# Exploring a nanobody interface against a lipoprotein

Target lipoprotein: MFKTSRGRSLALKAFLATALIGISGCASDIMKNYIGQPVESVVLDYGPPTTVVELGPGERAYQWRKISTNVVSGSSSGEVRHTKHGTEYEETETPGYVERQECFYTFYARSSGGRWFITNFRKPKLECE

Starting nanobody: QVQLVESGGGLVQAGGSLRLSCAASGSIFNVLYEGWYRQAPGKQRELVATISSGGRTSYADSVKGRFTISRDNAKNTVYLQMNSLKPEDTAVYYCRHLELEDDPFRQYWGQGTQVTVSS

The target site combined a strand running through Val53, Glu54 and Leu55, the turn at Pro57, further strands bearing Gln63 and Phe104, and a basic loop from Arg122 to Lys125. Numbering is sequential along each chain, not an antibody scheme, and all mutations were in the binder. The structures and binding effects described here were computed rather than measured.

## Variant 1

Phenylalanine went in place of Leu100, whose backbone hydrogen-bonded to target Arg122, and glutamate in place of Pro104, which rested on target Phe104. The calculation strongly favored the pair, and both were carried forward.

Binder Phe100 lay against target Arg122, possibly a cation–π interaction. Binder Glu104 kept proline's contact despite the like charge of nearby target Glu102. Neither mutation's contribution was isolated.

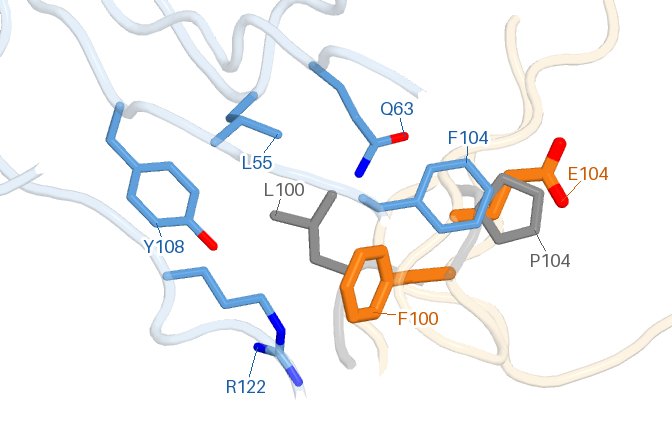
Phenylalanine in place of Leu100 and glutamate in place of Pro104 near target Arg122 and Phe104, with old side chains gray, new ones orange and target residues blue. In every panel, a dashed line is a polar contact in that particular model; only those that persist from model to model count as bonds in the text.

## Variant 2

Lysine was tried in place of Arg96, which hydrogen-bonded to the backbone of target Glu54. It was disfavored against the best design so far.

Lysine only grazed target Val53 and Glu54, although binder Tyr33 and Gln107 gained hydrogen bonds. Arginine's longer reach and multiple donors probably suited this strand better.

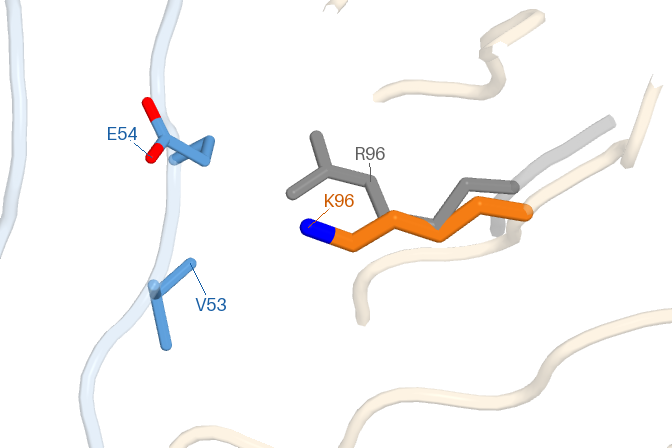
Lysine in place of Arg96, with target Val53 and Glu54.

## Variant 3

Phenylalanine went in place of Asp102, which brushed target Phe104 and Lys125. The calculation was indifferent. The ring hardly reached target Phe104, suggesting little surface for it to bury.

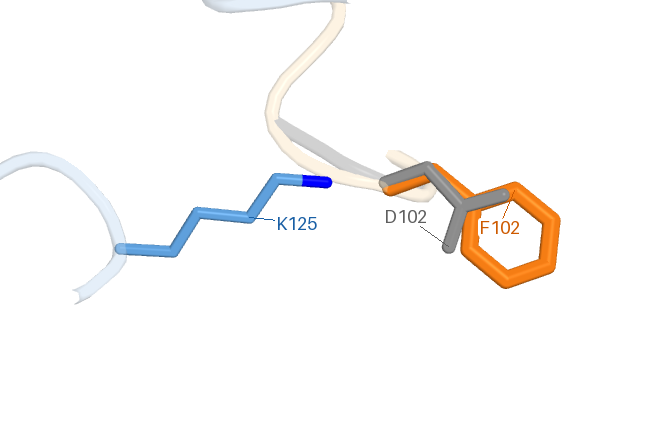
Phenylalanine in place of Asp102, with target Lys125.

## Variant 4

This variant had isoleucine in place of Leu98, glutamate in place of Asp103 and tryptophan in place of Phe105. On the target, leucine had touched Val53; aspartate, Gln63, Phe104, Arg122 and Lys125; and phenylalanine, Val53, Ala61 and Gln63.

The combination was strongly disfavored, with no reliable binding arrangement. Tryptophan may have crowded the strands, though any of the three could have contributed.

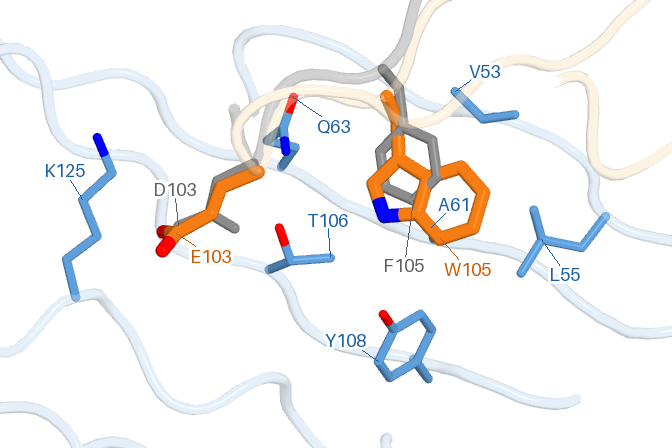
Tryptophan in place of Phe105 and glutamate in place of Asp103, with target Val53, Gln63 and Lys125.

## Variant 5

Asparagine went in place of Tyr59, tyrosine in place of Phe100 and leucine in place of Glu104. The originals had, respectively, grazed target Pro57 and rested on target Arg122 and Phe104. The result was essentially a tie.

Those contacts persisted. Gains elsewhere, including a salt bridge from binder Arg56 to target Glu59, may have offset losses, including binder Asp103's bridge to target Arg122.

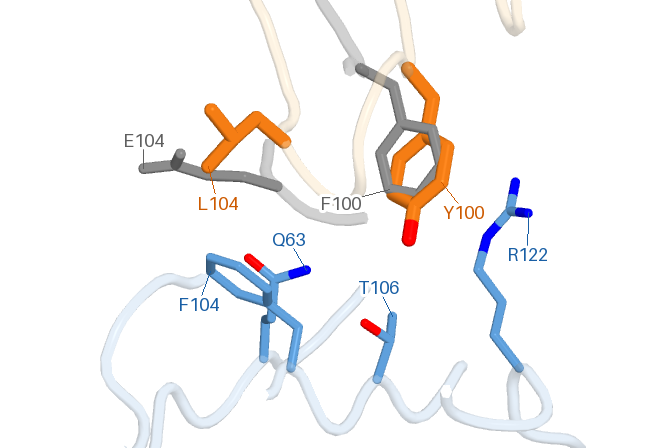
Tyrosine in place of Phe100 and leucine in place of Glu104, with target Arg122 and Phe104.

## Variant 6

Here phenylalanine stood in place of Tyr33, tyrosine in place of Ser58 and arginine in place of Leu98. The old target partners were Leu55, Pro57 (marginally) and Val53, respectively.

The calculation strongly disfavored this set and could not place it confidently. Putting a charge against nonpolar target Val53 was one plausible cause.

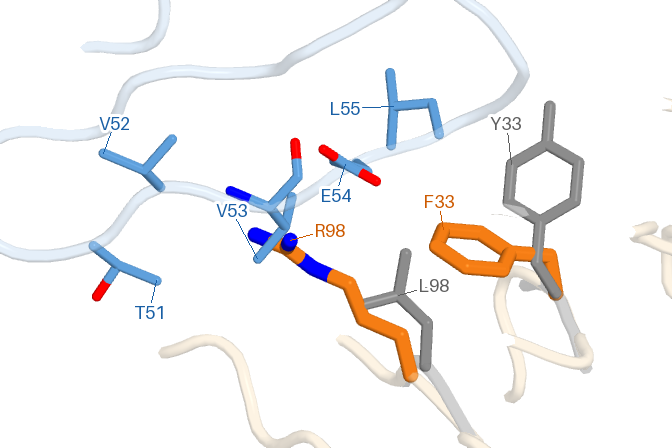
Arginine in place of Leu98 and phenylalanine in place of Tyr33, overlaid on the earlier pose near target Val53 and Leu55.

## Variant 7

Leucine was tried in place of Asp102, at the fringe of target Phe104 and Lys125. It was neither favored nor disfavored. Leucine merely skimmed target Phe104, apparently too exposed for hydrophobicity to help.

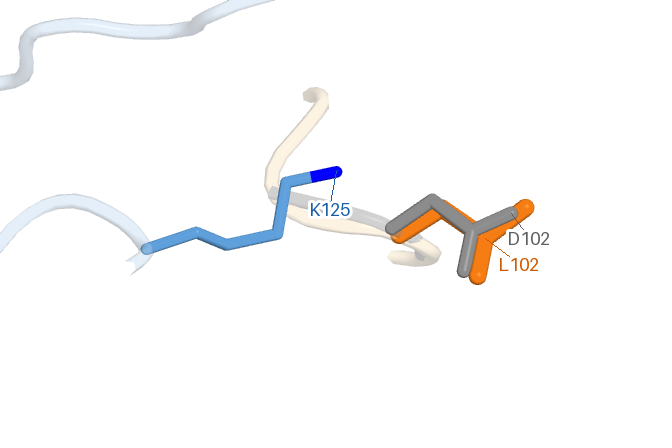
Leucine in place of Asp102, with target Lys125.

## Variant 8

Leucine went in place of Ser58, lysine in place of Arg96 and methionine in place of Phe100, whose respective target contacts were Pro57 (faint), the Glu54 backbone and Arg122. The calculation disfavored the trio.

Leucine now sat against the proline, lysine kept the hydrogen bond, and methionine met the arginine. These contacts did not explain the decline, although lysine had also been disfavored alone.

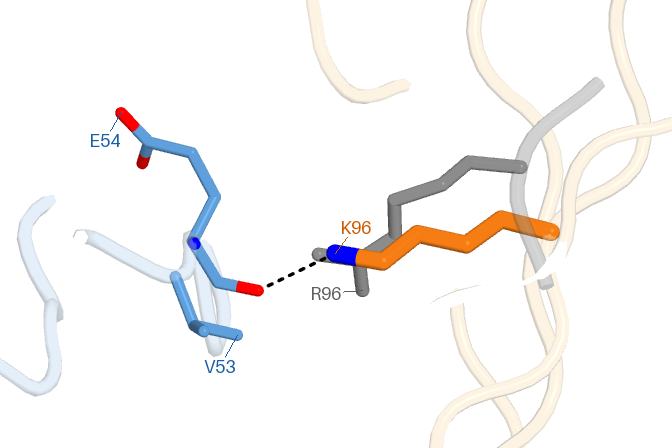
Lysine in place of Arg96, with target Val53 and Glu54.

## Variant 9

Asparagine in place of Arg96 accompanied valine in place of Leu98, changing the residues that met the target's Glu54 backbone and Val53. This pair was disfavored.

Valine still touched target Val53, but binder Gln107 no longer did. Asparagine made no lasting contact, probably being too short to reach the strand.

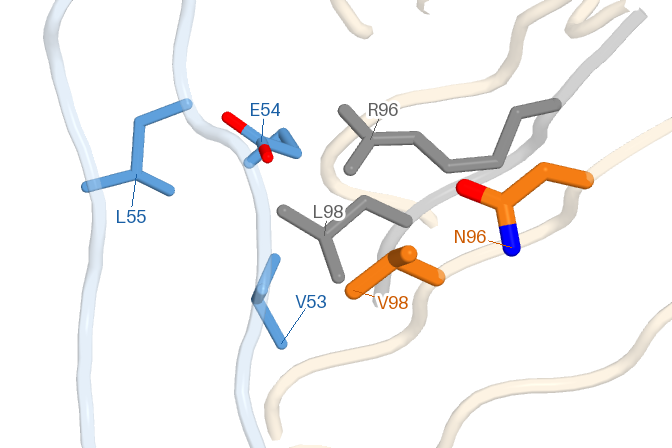
Asparagine in place of Arg96 and valine in place of Leu98, with target Val53 and Glu54.

## Variant 10

The mutations were asparagine in place of Leu98, tyrosine in place of Phe100 and aspartate in place of Glu104, which had rested on target Val53, Arg122 and Phe104, respectively.

Strongly disfavored, the variant yielded no dependable complex. Since variant 5 tolerated the tyrosine, suspicion fell on the polar asparagine or the shorter acid.

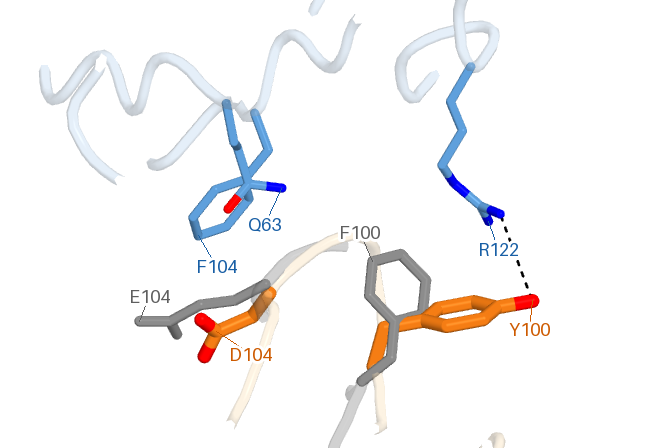
Aspartate in place of Glu104 and tyrosine in place of Phe100, with target Phe104 and Arg122.

## Variant 11

Arginine in place of Asp102 reversed a charge that lightly touched target Phe104 and Lys125. The prediction hardly moved. Arginine only brushed target Phe104, suggesting that charge mattered little here.

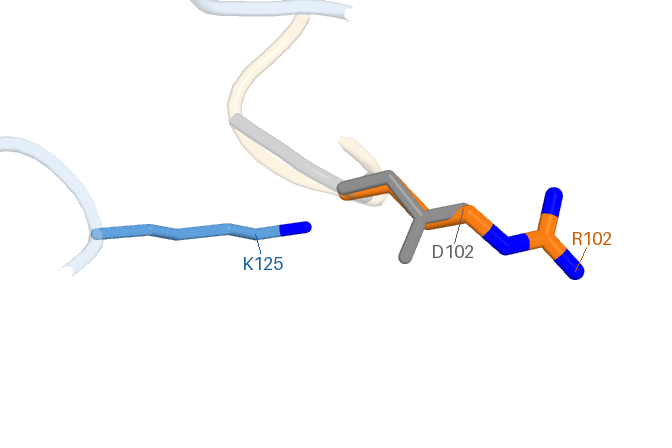
Arginine in place of Asp102, with target Lys125.

## Variant 12

Leucine went in place of Glu99, which had no persistent target contact. The calculation showed no preference. Leucine found no partner either, while one hydrogen bond appeared elsewhere and another disappeared.

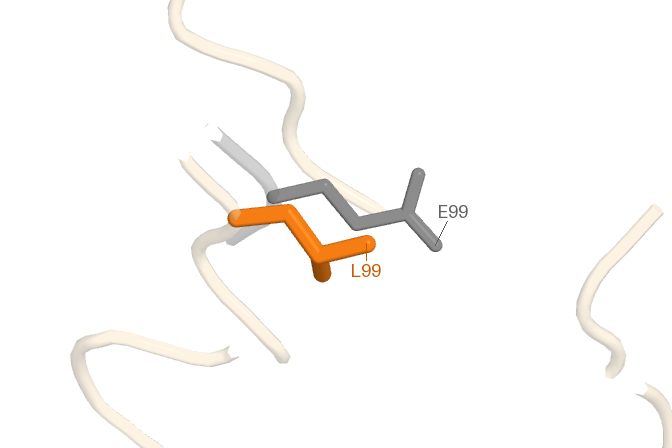
Leucine in place of Glu99, with no target residue near enough to draw.

## Variant 13

Phenylalanine was tried in place of Gln107, which leaned on target Val53. This single mutation was strongly disfavored, leaving the binding geometry uncertain. Despite the nonpolar neighbor, there may have been no room for a rigid ring.

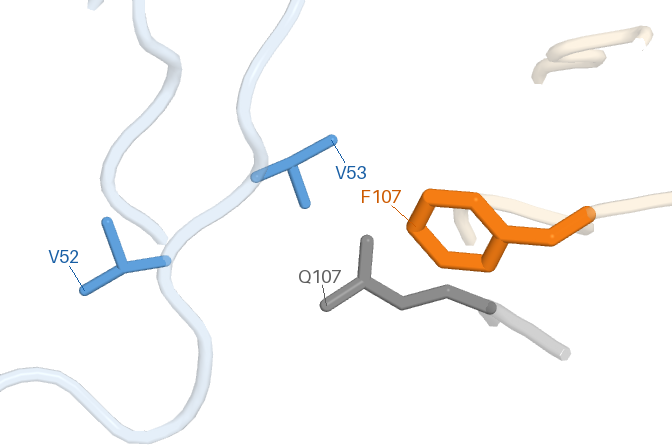
Phenylalanine in place of Gln107, with target Val52 and Val53.

## Variant 14

Arginine went in place of Tyr33, which lay against target Leu55, along with leucine in place of Glu99 and aspartate in place of Glu101, neither previously in steady contact. The calculation favored the set, making it the best design so far.

Binder Arg33 hydrogen-bonded to the backbone of target Leu55, while the other two stayed unengaged. That bond offered a plausible explanation, but arginine was never tested alone.

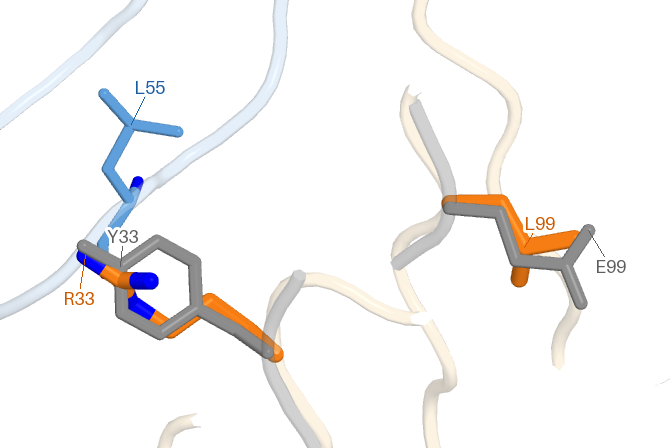
Arginine in place of Tyr33 and leucine in place of Glu99, with target Leu55.

## Variant 15

Methionine stood in place of Arg33, the partner of target Leu55's backbone, and asparagine in place of Phe105, which covered target Val53, Leu55 and Ala61.

The pair was heavily disfavored, and no trustworthy pose emerged. Losing a hydrogen bond and hydrophobic cover together probably undermined the strand contacts.

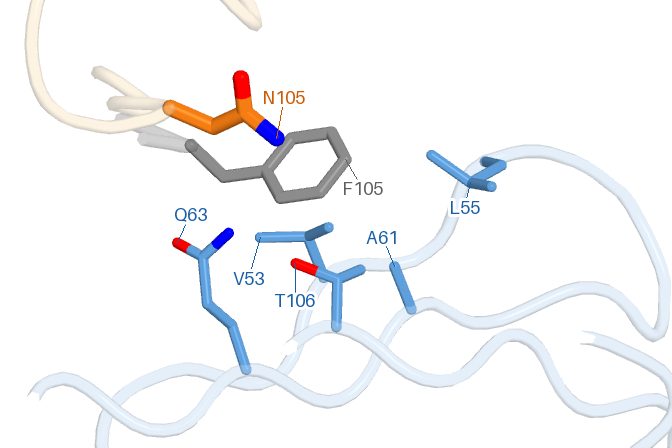
Asparagine in place of Phe105, overlaid on the earlier pose near target Val53, Leu55 and Ala61.

## Variant 16

Lysine went in place of Leu32, which grazed target Leu55, and tyrosine in place of Phe100, which rested on target Arg122. The calculation disfavored them.

Tyrosine kept that packing and added a hydrogen bond to the arginine, whereas lysine had no stable partner. Given tyrosine's earlier tolerance, lysine seemed the likelier liability.

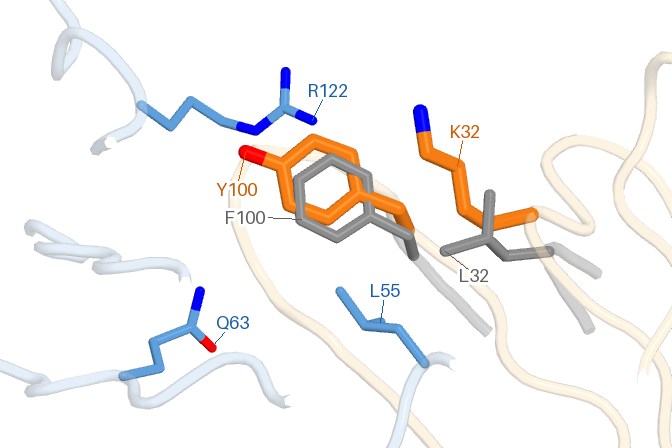
Lysine in place of Leu32 and tyrosine in place of Phe100, with target Leu55 and Arg122.

## Variant 17

Leucine was tried in place of Phe105, which covered target Val53, Leu55 and Ala61 and bonded through its backbone to target Gln63. It was favored and carried forward.

Leucine retained the target Val53 and Gln63 contacts. Meanwhile binder Leu32 settled against target Leu55 and Tyr108, and binder Arg33 against that same leucine. The smaller side chain may have let CDR1 approach more closely.

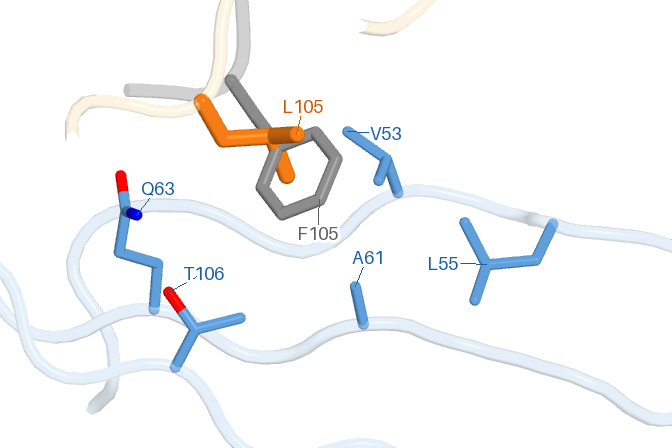
Leucine in place of Phe105, with target Val53, Leu55 and Gln63.

## Variant 18

This variant had arginine in place of Leu32, glutamate in place of Thr50 and glutamate in place of Asp103. On the target, leucine had covered Leu55 and Tyr108, threonine had skimmed Leu55 and Gly56, and aspartate had engaged Gln63, Phe104, Arg122 and Lys125. The calculation strongly disfavored it.

Binder Arg32 scarcely reached target Tyr108, and binder Glu50 remained marginal. Binder Glu103 kept the salt bridge but lost a hydrogen bond to target Lys125's backbone. Lost nonpolar packing and the longer acid may both have hurt.

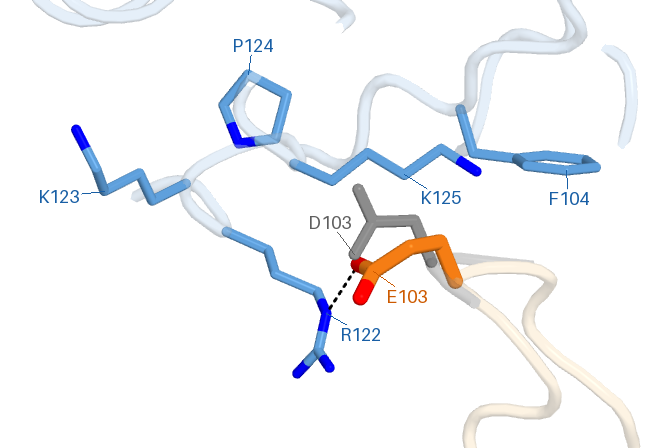
Glutamate in place of Asp103, with target Phe104, Arg122 and Lys125.

## What this target wants from a binder

Variant 17 was the overall best, strongly favored over the start in predicted binding. It carried Arg33, Leu99, Phe100, Asp101, Glu104 and Leu105.

Final sequence: QVQLVESGGGLVQAGGSLRLSCAASGSIFNVLREGWYRQAPGKQRELVATISSGGRTSYADSVKGRFTISRDNAKNTVYLQMNSLKPEDTAVYYCRHLLFDDDELRQYWGQGTQVTVSS

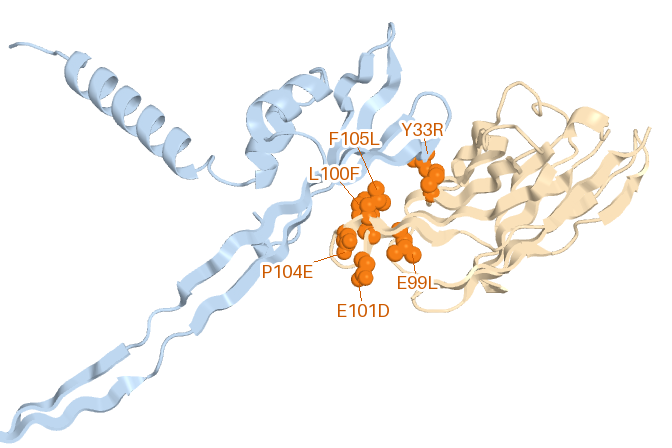
The final complex, with the target pale blue, the binder pale orange and mutated side chains as orange spheres.

Along the target's strands, the predictions favored moderately sized hydrophobic residues and long hydrogen-bond donors. Binder leucines at 32, 98 and 105 covered target Val53, Leu55 and Tyr108, while binder arginines at 33 and 96 reached the target backbone. At the basic loop, the favored design set binder Phe100 against target Arg122, with binder Asp103 supplying a salt bridge. Binder positions 99 and 102 tolerated substitution without benefit on their own.

The predictions argued against lysine at binder position 96 and phenylalanine at 107. Less certainly, because the mutations came in groups, they discouraged charge at 32, polar or charged residues at 98, a longer acid at 103, and tryptophan or asparagine at 105.